Designing a nanobody against a PadR family transcriptional regulator

Target, the PadR family transcriptional regulator from a candidate division WOR-3 bacterium: MRDLENSYICFYNICAMRRRCGRFYHEMEGMGLKPGFILEGLILKLLAQEPMHGYEIFTRIEEYFSEIPSFRGLVMRGVGYRILRMMEEFGLIASEWDVSVGPARRVYKITEDGLKTLEAFINSLNTLKMTLEKILSFLNQEV

Starting nanobody, numbered sequentially along its chain: DVQLQASGGGSVQAGGSLRLSCVASQNVSSFLMMGWYRQVPGSQRERVALITGFIKIYAGSVEGRFTISRDNAKNSIYLQMNNLKPEDSAVYYCRAFDGNFYWGQGTQVTVSS

Backbone model:
């Protein structure tokens, strides 16, 4: 079994509520671009710019993708925090408690391995983009 | 429950090679991130390599000598270790994440000078 509410199943089936996922999400997953992998890259990009709290990370990602319904389930906050924990445990980011104002909150920052990972992520996506453009050029040739 | 089973450790002379294997009880394509760690007595486990999506990252001490790979058909991840040095002697563990964290059992690698 298969606890469908098990975080693994819900996470990789972020559209376990699949009735609400757009076509773009299914196309991305079919190309091997899992939502969690995309979220890793987006988190690293934001933290490469400045350290920030988890809620701010996810708010900025949600706002940036607000016009793309297929990304609606990309940031489920519980899943997002598990990804932050994964990234920290694998050494891509680090955190410390900020107790300066209000309730204590974690502030995340990127590590050197995180920066290497971000660079590799961007390079891999650029390669995929160029490959898709070349395939489409071939397919779009007049017969 | 997800189970990870690592194997392939052993003894080898410096300069030699070994390949570690980690077989998962579920499809390895379902993991968001997988990696290899190693531990010498008295120290914390240190990450040696990781793989996520298309990306492979290595510890500086092993870069150029070790290669992590994934074989979905055999439901396995591997660590190819070339040009082994005595300082690579450790217990090696595979690790995976699918929403929960998992550790494999350790496999001993011993490199003699």
């Amino acid at each position: 079994m298969r606890d469908l509410e098990n975080s693994y199943i819900c996470f990789y089936n972020i559209c376990a509520m699949r009735r609400r996922c757009g076509r773009f999400y299914h196309e991305m997953e079919g190309m091997g671009l899992k939502p969690g992998f995309i979220l890793e890259g987006l988190i690293l990009k934001l933290l490469a710019q400045e350290p920030m709290h988890g809620y701010e990370i996810f708010t900025r990602i949600e706002e940036y993708f607000s016009e793309i319904p297929s990304f609606r389930g990309l940031v489920m906050r519980g899943v997002g925090y598990r990804i932050l924990r994964m990234m920290e445990e694998f050494g891509l980011i680090a955190s410390e408690w900020d107790v300066s104002v209000g309730p204590a909150r974690r502030v995340y920052k990127i590590t050197e391995d995180g920066l290497k990972t971000l660079e590799a992520f961007i390079n891999s996506l650029n390669t995929l983009k160029m490959t898709l453009e070349k395939i489409l050029s071939f397919l779009n040739q007049e017969v | 429950d997800v189970q990870l089973q690592a194997s392939g450790g052993g003894s080898v002379q410096a300069g030699g090679s070994l390949r570690l294997s980690c077989v998962a009880s579920q499809n390895v394509s379902s993991f968001l991130m997988m990696g290899w760690y190693r531990q010498v007595p008295g120290s914390q486990r240190e990450r040696v390599a990781l793989i996520t999506g298309f990306i492979k990252i290595y510890a500086g001490s092993v870069e150029g000598r070790f290669t992590i790979s994934r074989d979905n058909a055999k439901n396995s991840i591997y660590l190819q270790m070339n040009n082994l040095k005595p300082e690579d002697s450790a217990v090696y563990y595979c690790r995976a994440f699918d929403g929960n964290f998992y550790w494999g059992q350790g496999t001993q690698v011993t490199v003699s000078s």

All structures and binding outcomes here are predictions, with no affinity measurements behind them.

1. Q: What happens when the nanobody's CDR1 takes the mutation Ser30 to Thr? A: It is predicted to be neutral, and the starting nanobody remains the working design. Serine grazes target Tyr12, while threonine grazes target Asn13. The extra methyl group seems to matter little at the edge of the interface.

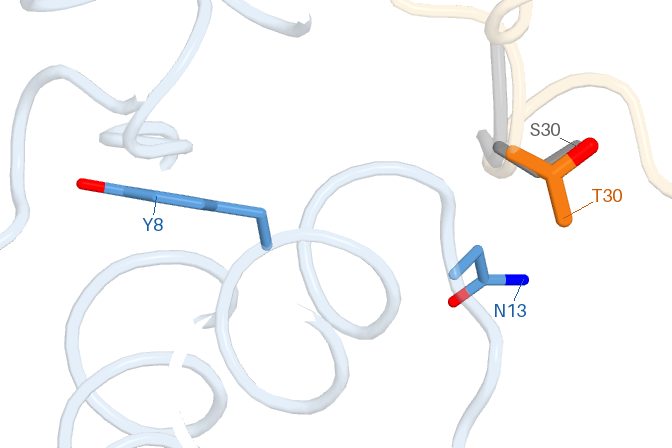
Ser30 to Thr, with the old side chain gray, the new one orange, and target Tyr8 and Asn13 blue. Each close-up shows one of several predicted models, with close polar atoms joined by dashes; the discussion ignores those that don't recur across predictions.

2. Q: How does Leu32 to Phe, also in CDR1, fare? A: It is predicted to impair binding severely and is dropped. Leucine nestles among target Tyr12, Gly36, Phe37, Glu40, Ile83 and Met86, whereas the variant cannot be placed reliably. Both side chains are hydrophobic, so the rigid ring is probably a poor fit for this pocket.

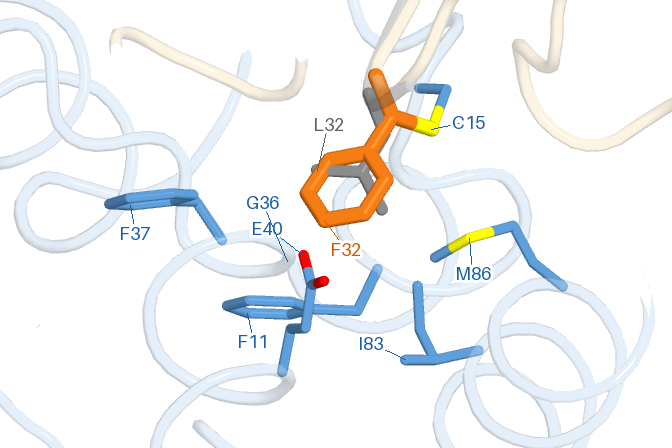
Leu32 to Phe, with target residues including Gly36, Phe37, Glu40, Ile83 and Met86.

3. Q: What does Thr52 to Met do in CDR2? A: The predicted effect is strongly negative, so threonine stays. It hydrogen-bonds to target Glu40, and with methionine no dependable binding arrangement emerges. Losing the hydroxyl and putting a longer, nonpolar chain beside a carboxylate may both contribute.

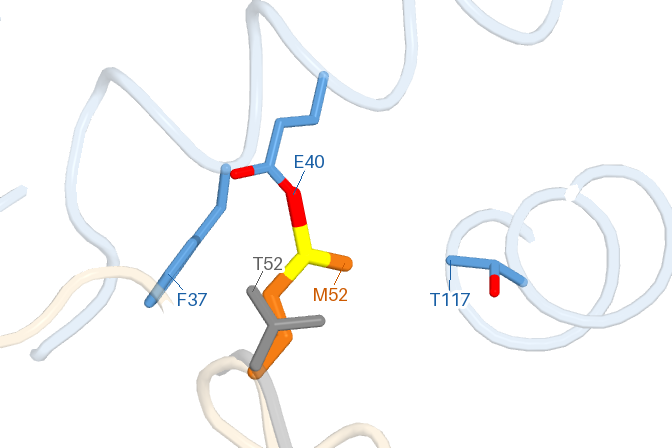
Thr52 to Met, with target Phe37, Glu40 and Thr117.

4. Q: What about Phe54 to Leu in CDR2 together with Arg95 to Pro in CDR3? A: The pair is predicted to be highly deleterious, and neither is kept. In the working design, Phe54 rests against target Phe37 and Ser124, while Arg95 forms a salt bridge with target Glu89 and leans on target Phe90. The variant's placement is uncertain. Proline removes the charge and constrains the backbone, a plausible cause, but this round cannot separate the mutations.

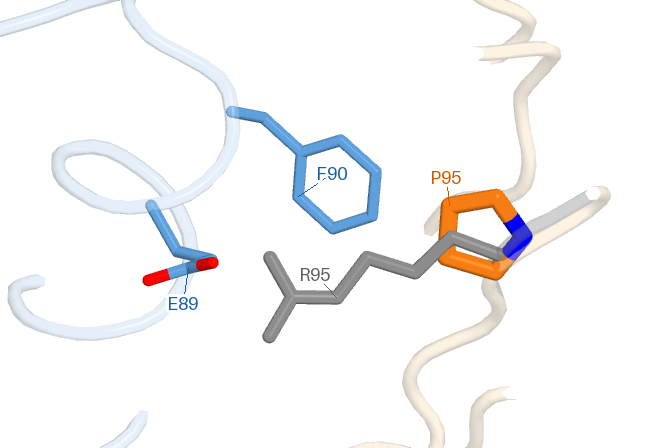
Arg95 to Pro, with target Glu89 and Phe90.

5. Q: What follows from Tyr102 to His in CDR3? A: It is predicted to improve binding and joins the working design. Neither residue makes lasting contact with the target, so the contacts do not explain the gain.

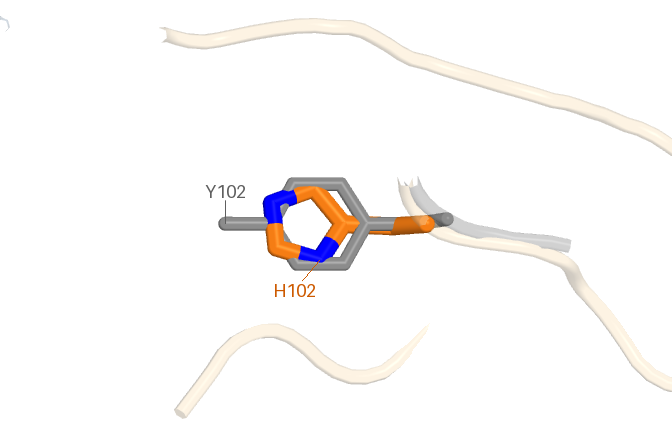
Tyr102 to His, with no target residue near enough to draw.

6. Q: How does the design respond to Ser29 to Phe in CDR1? A: The predicted effect is negative, and the working design is unchanged. Both residues hydrogen-bond to target Lys34 through their own backbone, which needs no particular side chain. With that bond intact, the loss is unexplained.

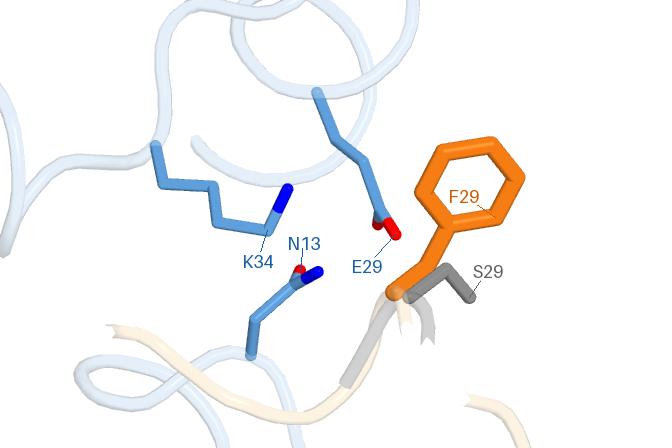
Ser29 to Phe, with target Asn13, Glu29 and Lys34.

7. Q: What happens when Ser29 to Phe comes with Tyr58 to Asn in CDR2? A: Together they are predicted to be beneficial, and both are carried forward. The backbone bond to target Lys34 persists, residue 58 only brushes target Asp113 before and after, and the nanobody's Phe97 loses its packing against target Tyr12. Comparison with round 6 points to Asn58 as the helpful change, at least alongside Phe29, though the contacts do not show why.

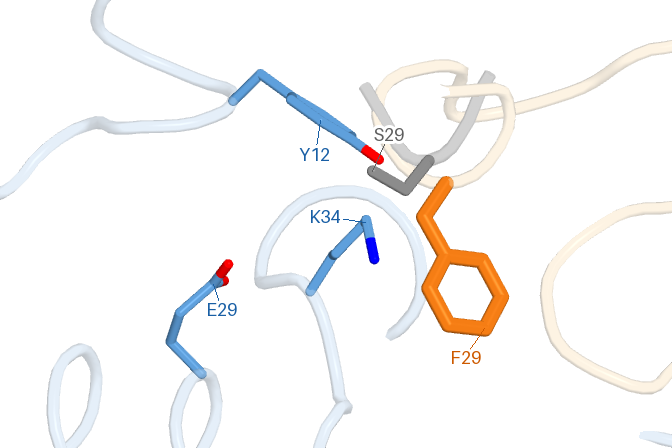
Ser29 to Phe, with target Tyr12, Glu29 and Lys34.

8. Q: How do Phe31 to Trp in CDR1 and Leu50 to Phe in CDR2 fare together? A: They are predicted to impair binding greatly and are discarded. Phe31's backbone hydrogen bond to target Tyr12 gives way to glancing contacts with target Tyr12 and Lys34. Residue 50 still lies against target Phe90 and Leu92. Elsewhere, nanobody Arg47 and Thr52 gain packing against target Phe90 and Glu40, respectively, while nanobody Ile57 and Arg95 lose theirs against target Asp113 and Phe90. The added bulk may shift the interface, but neither mutation can be blamed alone.

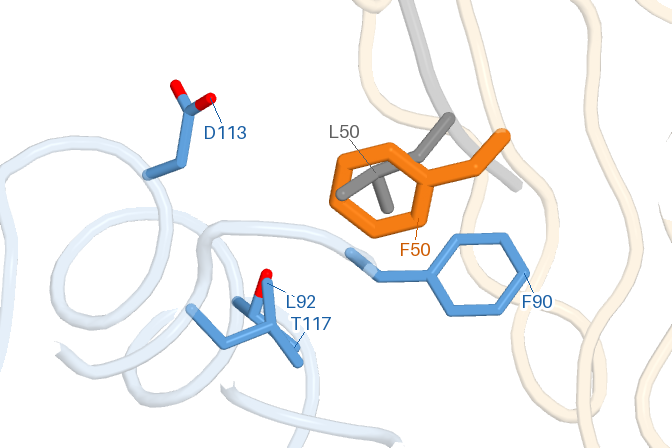
Leu50 to Phe, with target Phe90, Leu92, Asp113 and Thr117.

9. Q: What about Gly35 to Gln in CDR1 with Leu50 to Tyr? A: This combination is predicted to be strongly deleterious and is set aside. Gly35 just reaches target Phe90, and Leu50 sits against target Phe90 and Leu92, but the variant has no convincing placement. Larger, more polar side chains may crowd this hydrophobic patch, although their separate effects are unknown.

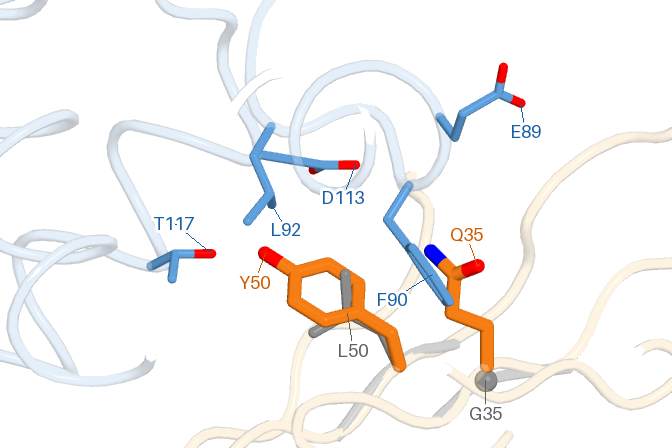
Leu50 to Tyr and Gly35 to Gln, laid onto the earlier design's pose, with target Glu89, Phe90, Leu92, Asp113 and Thr117.

10. Q: What does Phe54 to Asn do in CDR2? A: The predicted effect is positive, and Asn54 enters the working design. By this stage Phe54 no longer holds a steady contact, whereas asparagine hydrogen-bonds to target Ser124. A small amide plausibly suits that hydroxyl better than an idle ring does. The gain comes even though nanobody Asn100 loses a hydrogen bond to target Arg82.

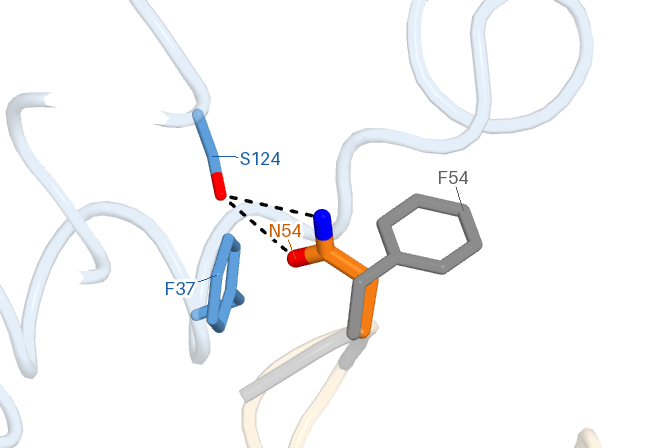
Phe54 to Asn, with target Phe37 and Ser124.

11. Q: What follows from Asp98 to Leu in CDR3? A: It is predicted to impair binding, so aspartate stays. Aspartate lies against target Ile14, whereas leucine meets target Asn13, and nanobody Ile57 loses its packing against target Thr117. The more hydrophobic residue ends up with a polar partner, which may be part of the cost.

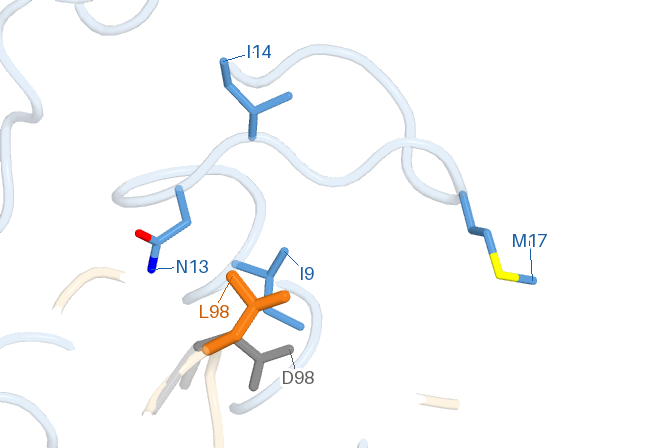
Asp98 to Leu, with target Ile9, Asn13, Ile14 and Met17.

12. Q: How does Ser30 to Leu in CDR1 fare? A: The mutation is predicted to be neutral and is not adopted. Serine now skims target Asn13, and leucine presses more fully against it. A nonpolar chain may gain little from that polar neighbor.

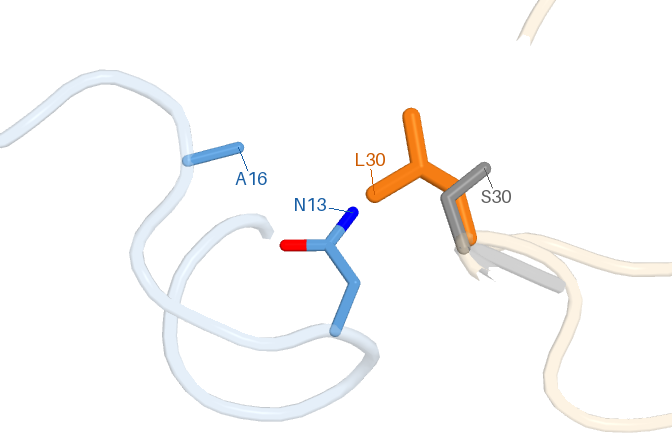
Ser30 to Leu, with target Asn13 and Ala16.

13. Q: And Ser30 to Asn? A: Predicted binding is about the same, and serine is retained. Asparagine also turns the light touch on target Asn13 into packing. Closer contact here seems to add little, whether the side chain is polar or not.

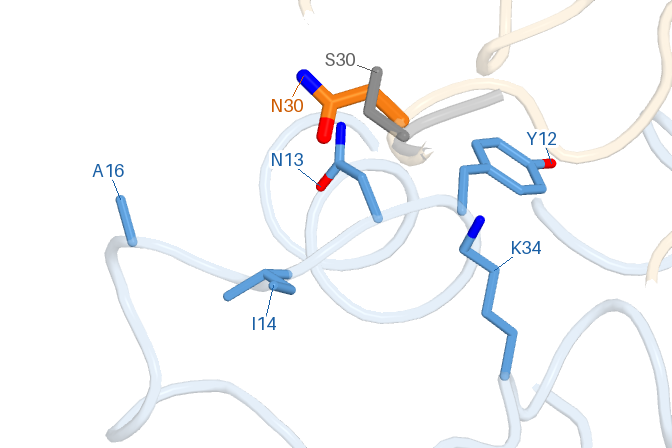
Ser30 to Asn, with target Tyr12, Asn13, Ile14, Ala16 and Lys34.

14. Q: What does Phe31 to Val do in CDR1? A: It is predicted to be deleterious, so phenylalanine remains. Phe31 lightly touches target Asn13 and Lys34, while valine grazes only the latter. Such faint contacts explain little, though the ring might help shape the loop.

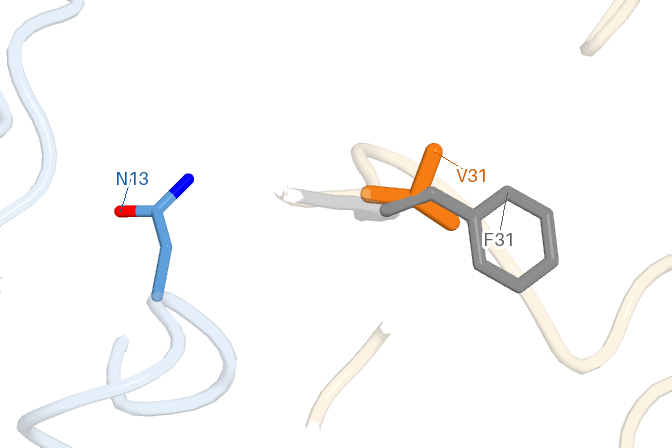
Phe31 to Val, with target Asn13.

15. Q: What happens with Phe31 to Leu and Leu32 to Val together in CDR1? A: The predicted effect is strongly negative, and both are rejected. Residue 31 loses its faint contacts with target Asn13 and Lys34. Val32 keeps target Met86 and picks up target Tyr12, but gives up target Gly36 and Phe37. Valine may be too short for the pocket, although the mutation at 31 could also contribute.

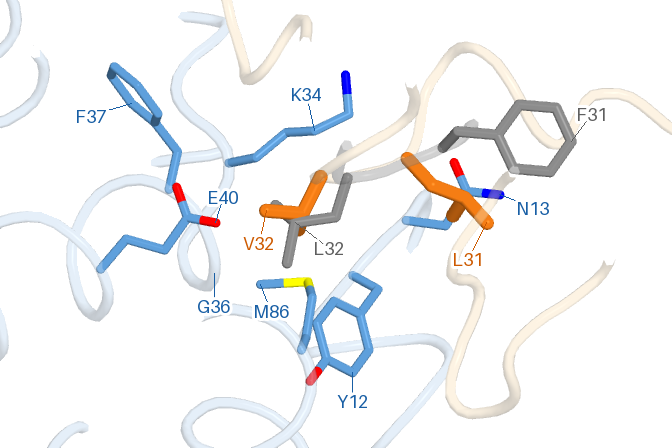
Leu32 to Val and Phe31 to Leu, with target residues including Tyr12, Lys34, Gly36, Phe37 and Met86.

The best design overall is the working design from round 10, carrying Ser29 to Phe, Phe54 to Asn, Tyr58 to Asn and Tyr102 to His. It is predicted to bind far better than the starting nanobody, and its interface is modelled with confidence.

Final sequence: DVQLQASGGGSVQAGGSLRLSCVASQNVFSFLMMGWYRQVPGSQRERVALITGNIKINAGSVEGRFTISRDNAKNSIYLQMNNLKPEDSAVYYCRAFDGNFHWGQGTQVTVSS

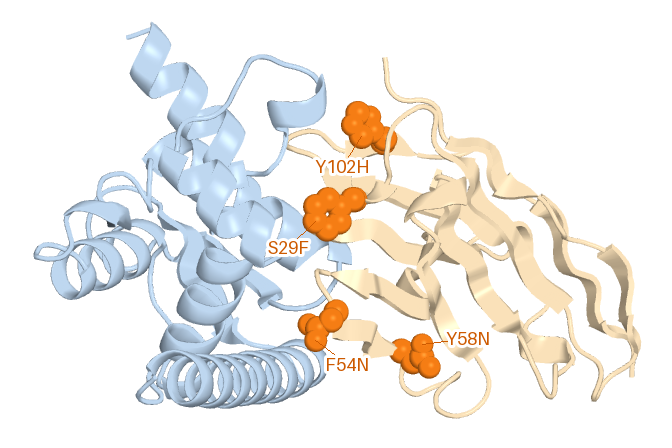
The final complex, with the target pale blue, the nanobody pale orange and the side chains that differ from the start as orange spheres.

The predictions favor a binder that covers the target's hydrophobic helical surface. Nanobody Leu32, Met33, Leu50, Phe97 and Phe101 gather around target Met86 and Phe90. Nanobody Ile55 covers target Phe37, Thr117, Ala120 and Phe121, with nanobody Ile57 against target Asp113, Lys116 and Thr117.

Polar partners complete the modelled interface. Nanobody Arg47 and Arg95 form salt bridges with target Asp113 and Glu89, respectively, and nanobody Tyr37 and Arg47 hydrogen-bond to the target's backbone. Small hydrogen-bonding residues are favored at 52 and 54: threonine facing target Glu40 and asparagine facing target Ser124.

In the nanobody, the predictions also favor keeping Phe31 and Asp98, and adopting His102 and the pairing of Phe29 with Asn58, whose benefits the contacts leave unexplained. Position 30 tolerates every replacement tried without gain. The predictions argue against a ring at 32, methionine at 52 and Phe29 without Asn58. Aromatics at 50, glutamine at 35, valine at 32 and proline at 95 also look unfavorable, though each is seen only alongside another mutation.